# Minibinder variants against V-type proton ATPase subunit G

Target, V-type proton ATPase subunit G from Saccharomycetales: MSQKNGIATLLQAEKEAHEIVSKARKYRQDKLKQAKTDAAKEIDSYKIQKDKELKEFEQKNAGGVGELEKKAEAGVQGELAEIKKIAEKKKDDVVKILIETVIKPSAEVHINAL

Starting minibinder: SRARAAALIPRFISLMNQLLEAEPKDARGIHIDLVETYEGIRQYMVDNGAPRANIRELDSIVRVFTKLYEIKDRKHKDRLADANHN

All structures and binding outcomes here were computed, and none was measured experimentally.

## Helix 3 and the edges of the interface

With K72->I/D78->L/D82->A, the binder was expected to bind more tightly. On binder helix 3, D78 had lacked a steady partner, whereas L78 lay against target A72 and V76. I72 kept only a faint contact with target L80, and A82 grazed target E69. The pose shifted, and binder K75 gained a hydrogen bond to target Q77 while binder E21 lost its salt bridge to target K84. Covering a nonpolar patch with leucine plausibly helped, though no mutation was isolated. All three were carried forward in the best design so far.

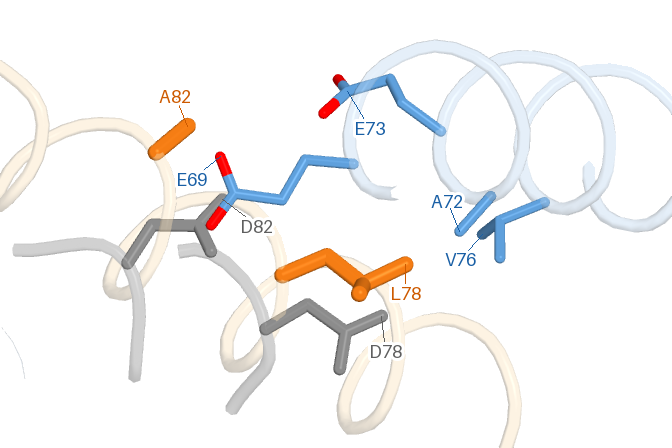
D78->L/D82->A near target E69, A72, E73 and V76, with old side chains gray, new ones orange and target residues blue. Dashes in these pictures mark polar contacts in a single prediction; the description keeps to bonds found in a majority of the models.

Tried R52->I/D59->M/F65->I; binding dropped sharply, per model. Binder F65 had rested on target A87, a contact I65 lost. I52 only brushed target H110, and position 59 had no partner. The pose moved and helix 1 lost contacts with target L98 and I103, but the contacts did not clearly explain so large a drop.

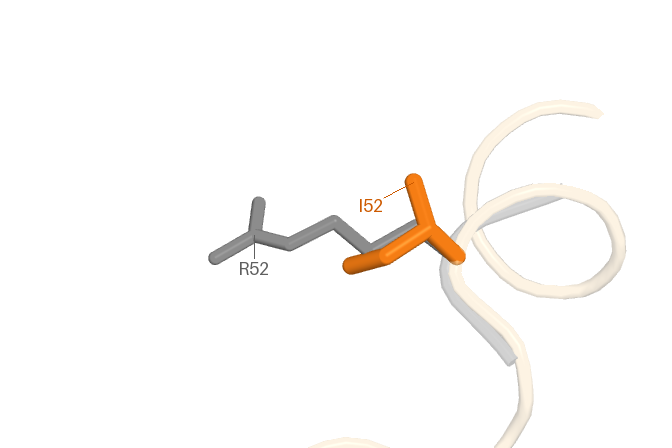
R52->I, with the old binder overlaid on the new pose and no target residue near enough to draw.

For the binder in complex with the target, V35->W was predicted to be affinity-neutral. Neither side chain at this helix 2 position steadily engaged the target.

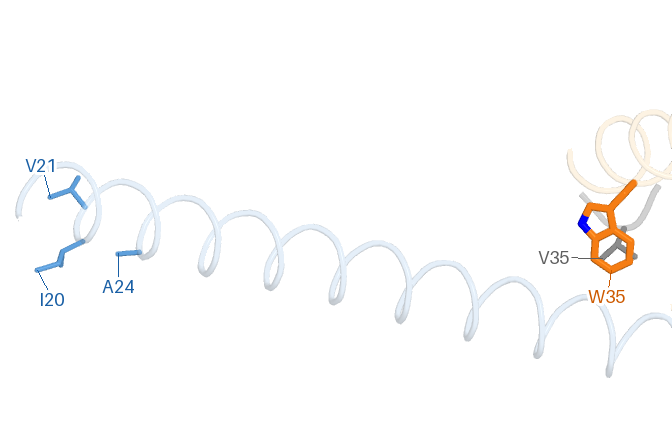
V35->W with target I20, V21 and A24.

Scored the H85->N mutant; computed verdict, inconsequential. At the end of binder helix 3, H85 had grazed target E58, V65 and E69. Those touches went, as did the contact of binder L78 with target A72, at no apparent cost.

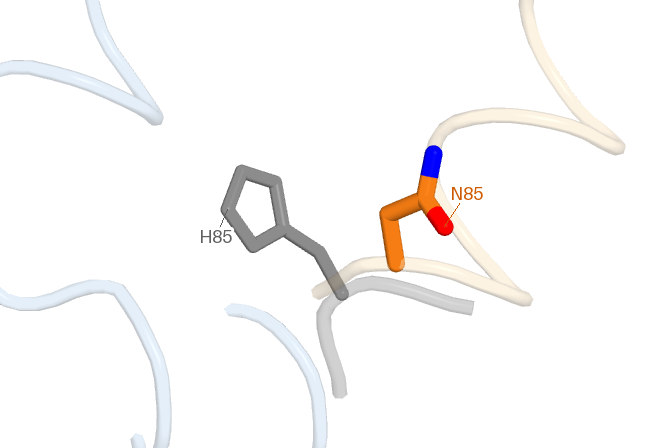
H85->N, with no target residue close enough to show.

Through N17->W/R74->N/H85->E, the binder's predicted affinity fell steeply. Binder N17 had hydrogen-bonded to target K91, R74 had met target V76 and formed a salt bridge with target E79, and H85 had lain near target glutamates. Losing polar pairs and adding an acid near acids could both have hurt, but the mutant could not be placed reliably, so its contacts were unknown.

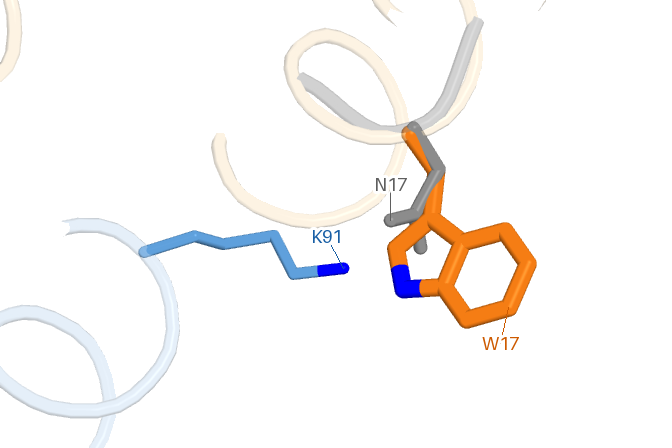
N17->W beside target K91, with the mutant overlaid on the earlier pose.

## Helix 1, the patch around target V102, and outlying positions

A6->F/A50->N probably made no difference to modelled binding. On binder helix 1, F6 settled against target V102, which alanine had only skimmed, while N50 in the loop lightly touched target T101 and E108. Binder I9 lost target I103, and binder Y44 moved from target V102 to T101, so gains and losses may have cancelled.

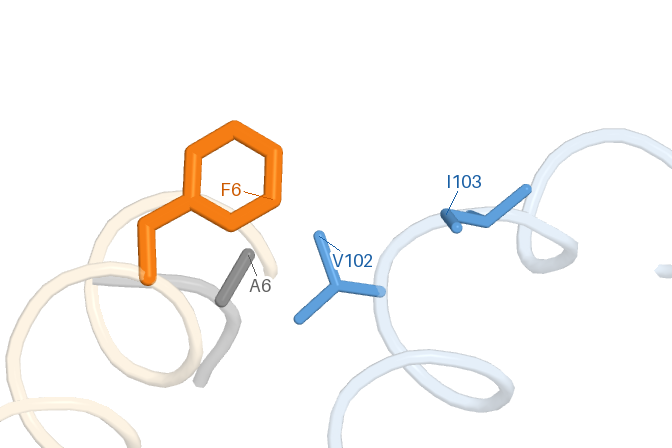
A6->F with target V102 and I103.

With I9->V/Y44->I/H85->N, the binder was expected to bind about as tightly as the best design so far. Binder V9 reached target L98, V102 and I103 just as isoleucine had, while I44 largely let go of target V102 and N85 had no partner. In the shifted pose, binder R2 lost its hydrogen bonds to the target backbone, but binder M45 picked up target V102, perhaps compensating.

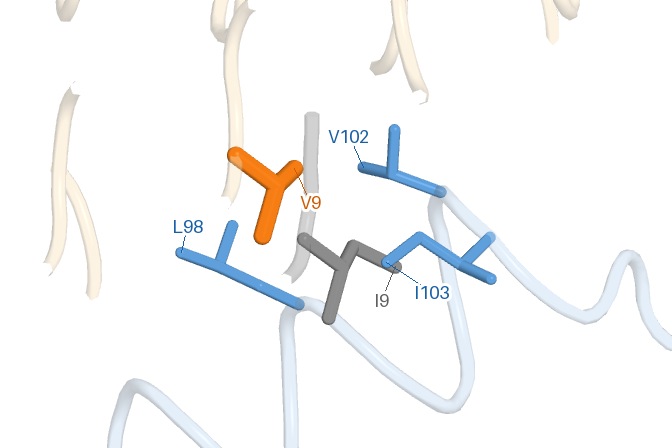
I9->V with target L98, V102 and I103.

Tried I9->F/R42->W/F65->V; binding held steady, per model. Binder F9 spread over target I97, L98, T101 and V102 as the pose adjusted, and W42 stayed unengaged. V65 lost target A87, suggesting that losing this contact was not enough to explain the earlier mutant containing F65->I.

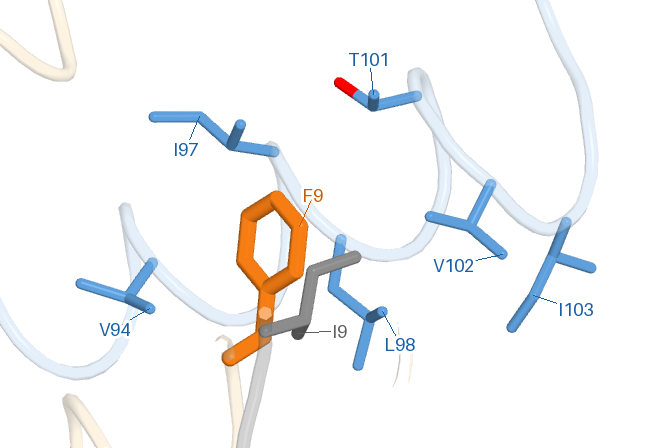
I9->F among target V94, I97, L98, T101, V102 and I103.

In the modelled complex, A81->Q was an affinity-neutral change. Binder A81, late in helix 3, had only brushed target L54, E58 and E69, and glutamine found no lasting partner.

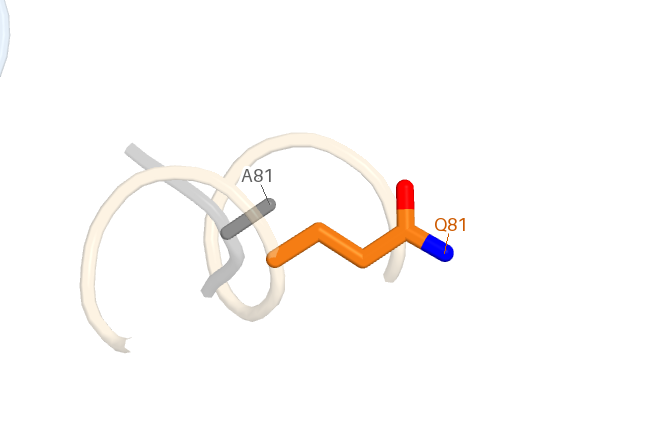
A81->Q, with the old binder overlaid on the new pose.

## Packing along the target helix

Scored the M45->W/I61->Q/I71->M mutant; predicted verdict, detrimental. Binder W45 added target I97 and L98 to its contact with T101, M71 added target V76, and Q61 remained against target K90 and V94. However, the pose shifted, and binder L20 lost both its packing and its backbone hydrogen bond with target K84. Extra bulk may have displaced the binder, or a polar amide may have suited the target valine poorly.

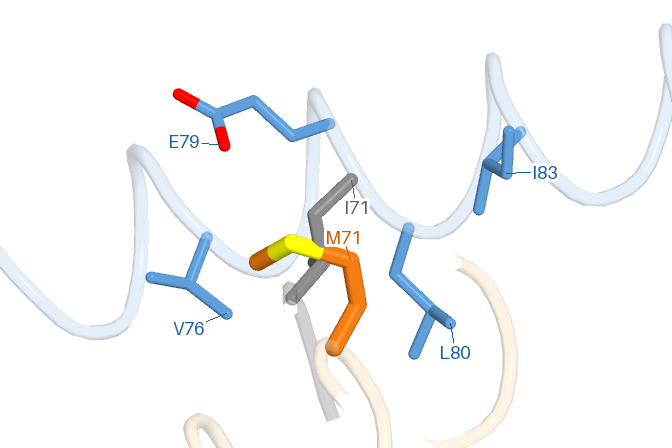
I71->M with target V76, E79, L80 and I83.

Through L20->D/S60->T/R63->M, the binder's computed affinity fell. On helix 1, L20 had lain along target K84 and E88. Aspartate gave up that packing and the backbone hydrogen bond, and put a negative charge beside target E88. Binder T60 lost serine's hydrogen bond to target K90, and position 63 stayed out of contact. Repulsion and lost contacts were both plausible causes.

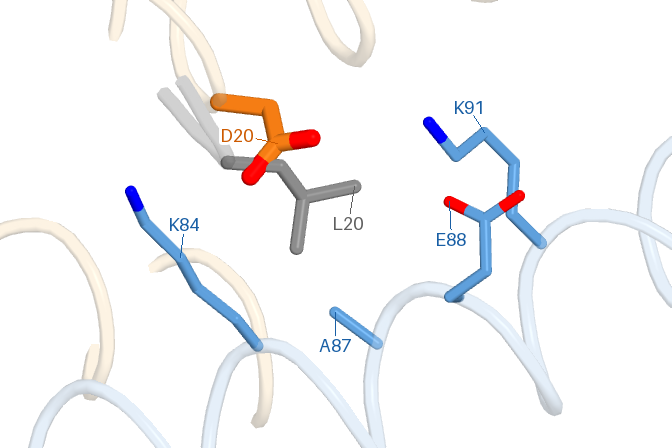
L20->D with target K84, A87, E88 and K91.

A6->I/E36->F/D59->E probably left predicted binding unchanged. Like alanine, binder I6 only skimmed target V102 and I103, and positions 36 and 59 had no steady partners before or after.

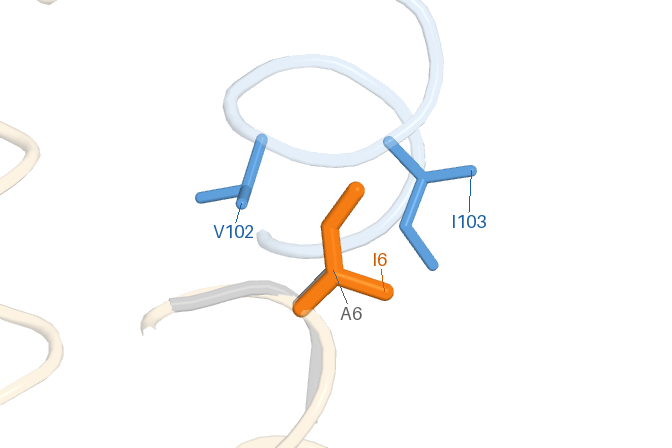
A6->I beside target V102 and I103.

With I71->V, the binder was expected to bind about as tightly. The shorter helix 3 side chain kept target E79 and L80 but no longer reached target I83. Binder K67 and L68 also covered that residue, which may have made the loss tolerable.

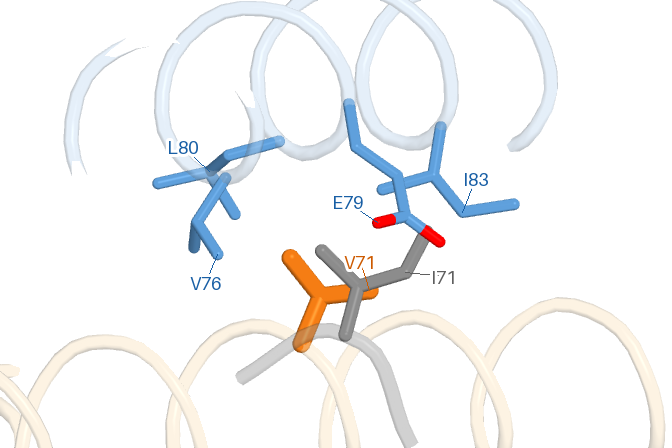
I71->V with target V76, E79, L80 and I83.

## Polar contacts of helices 1 and 2

Tried R2->Q/D59->H/F65->Y; modelled binding stayed level. Binder R2 had hydrogen-bonded to the backbone of target V102 and I103, whereas Q2 merely grazed target V102 and S106. The pose moved, and binder Y65 kept the ring contact with target A87 while adding a hydrogen bond to its backbone, a possible offset. H59 made no steady contact.

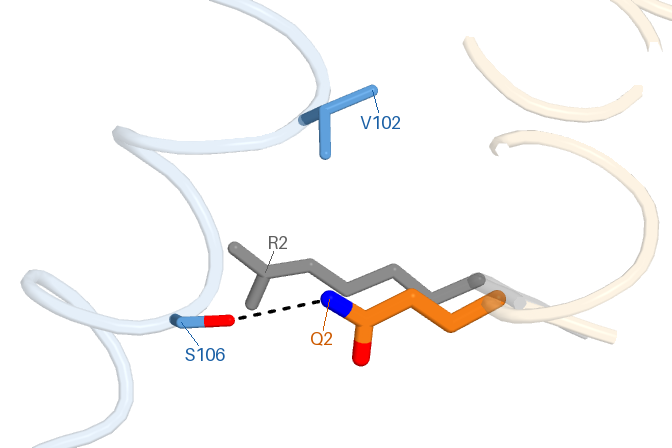
R2->Q with target V102 and S106.

For the bound complex, N17->D/R42->N/R52->Y was computed to be affinity-neutral. Binder D17 turned the hydrogen bond with target K91 into a salt bridge, while positions 42 and 52 stayed unengaged. Charged groups pay more to shed water, which could explain why the new pair brought no evident gain.

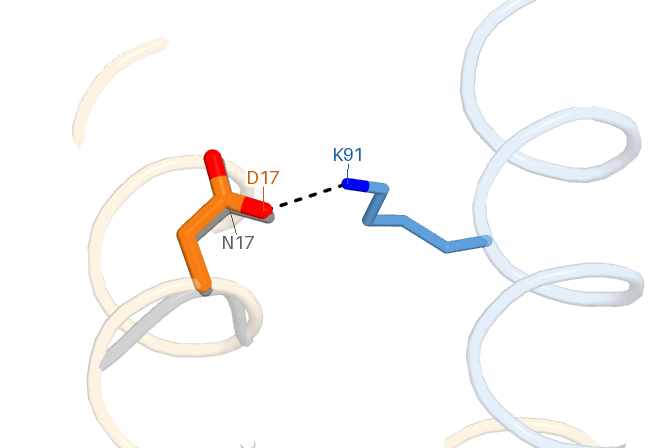
N17->D beside target K91.

Scored the A5->F/M45->R/D59->L mutant; modelled verdict, detrimental. Binder F5 met target T101, and R45 added a hydrogen bond to that threonine and a salt bridge to target E108. L59 had no partner. Meanwhile, binder R2 and I9 lost their holds on target I103, and binder Y44 left target V102. Crowding around the threonine may have cost more than the new bonds returned.

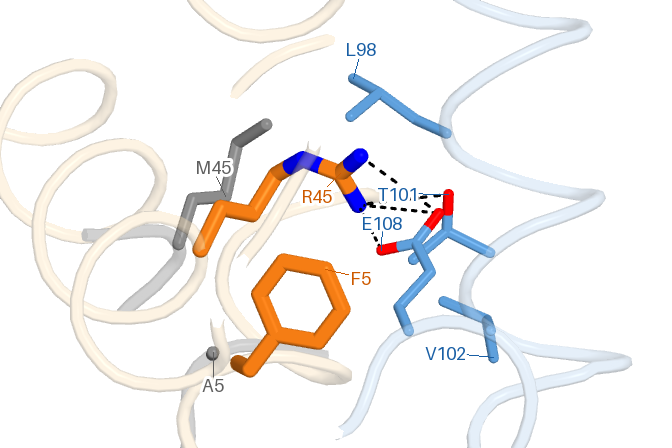
M45->R and A5->F with target L98, T101, V102 and E108.

## The binding face of helix 3

Through I61->A alone, the binder's predicted affinity rose. Binder I61 had pressed against target K90 and V94, and alanine kept only the valine. Around it, however, binder M16 and L58 now reached target V94, and binder F65 reached target K91. The smaller side chain apparently let its neighbours close in on the target helix. The mutation joined the best design so far.

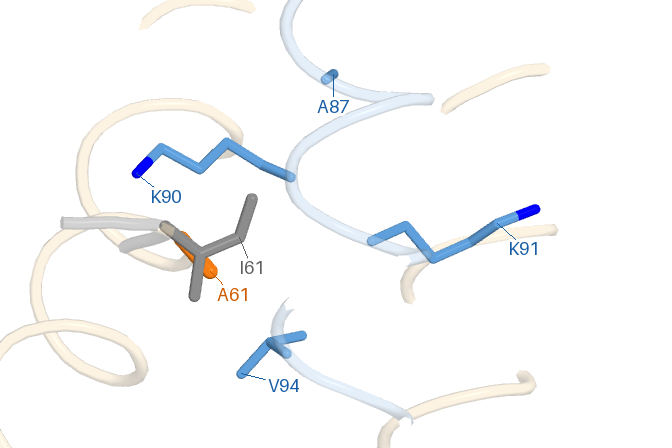
I61->A with target A87, K90, K91 and V94.

N54->L/I71->H/R74->N probably impaired binding, by prediction. Binder L54 kept target I97 but could not replace asparagine's hydrogen bond to target T101. H71 lost target L80, and N74 lost the salt bridge to target E79. The pose shifted, and binder L78 came off target V76. Both mutants containing R74->N fared worse, hinting that the bridge mattered, though neither isolated it.

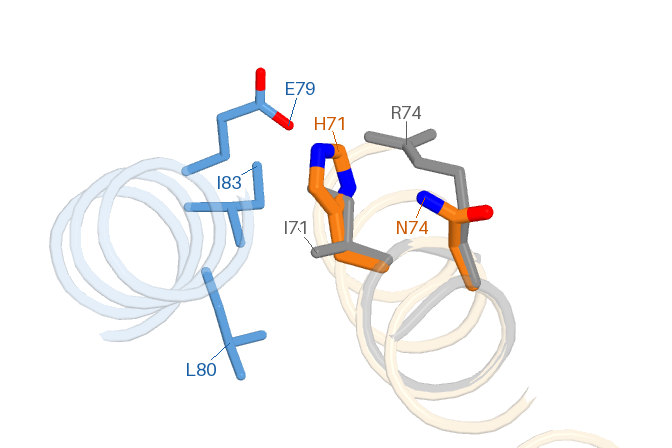
I71->H/R74->N with target E79, L80 and I83.

With I9->V/K75->L, the binder was expected to bind more tightly. Binder V9 retained target L98, V102 and I103. L75 gave up lysine's hydrogen bond to target Q77, kept target V76 and added packing against target E73, while binder H85 gained a hydrogen bond to target E69. The contact changes pointed toward helix 3, but neither mutation was tested alone. Both were kept.

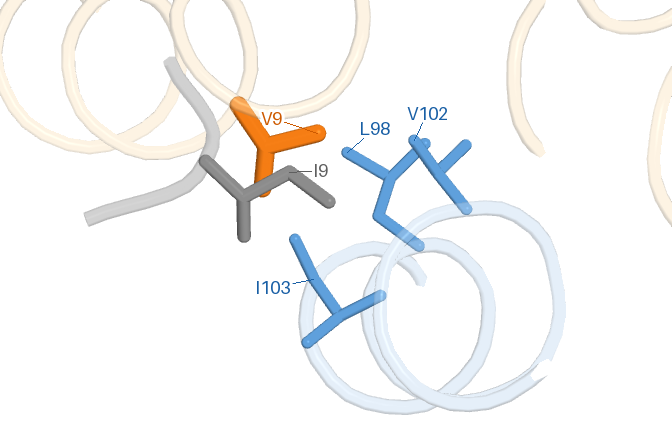
I9->V against target L98, V102 and I103.

## The whole interface

The best design overall carried I9->V/I61->A/K72->I/K75->L/D78->L/D82->A and was predicted to bind far better than the start.

Its sequence: SRARAAALVPRFISLMNQLLEAEPKDARGIHIDLVETYEGIRQYMVDNGAPRANIRELDSAVRVFTKLYEIIDRLHKLRLAAANHN

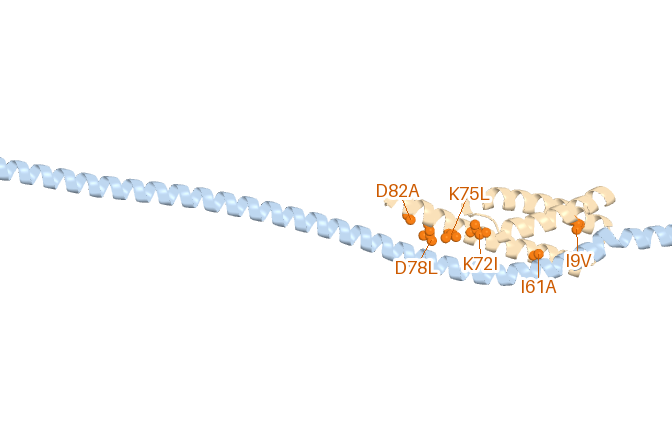
The final complex, with the target pale blue, the binder pale orange and side chains that differ from the start as orange spheres.

The predictions favored a long, closely fitting nonpolar face laid along the target helix. On binder helix 1, V9, F12, I13, M16 and L20 covered the stretch from target K84 to I103, with Y44 and M45 of helix 2 meeting target V102 and T101. On binder helix 3, L58, V64, F65, L68 and I71 continued that face. The clearest single preference was for a small side chain, alanine, at binder position 61 opposite target V94. Leucines at binder positions 75 and 78 extended the face around target V76, each as part of a favorable combination.

The favored designs also kept polar partners along the edge: binder N17 for target K91, binder N54 for target T101, binder E57 and S60 for target K90, and binder R74 for target E79. Binder positions 6, 35, 42 and 81 accepted changes with no evident gain. On the evidence of combined mutations only, the predictions argued against placing acids beside target glutamates, removing the arginine at binder position 74, and putting tryptophan or arginine at binder position 45, where new contacts came with losses elsewhere.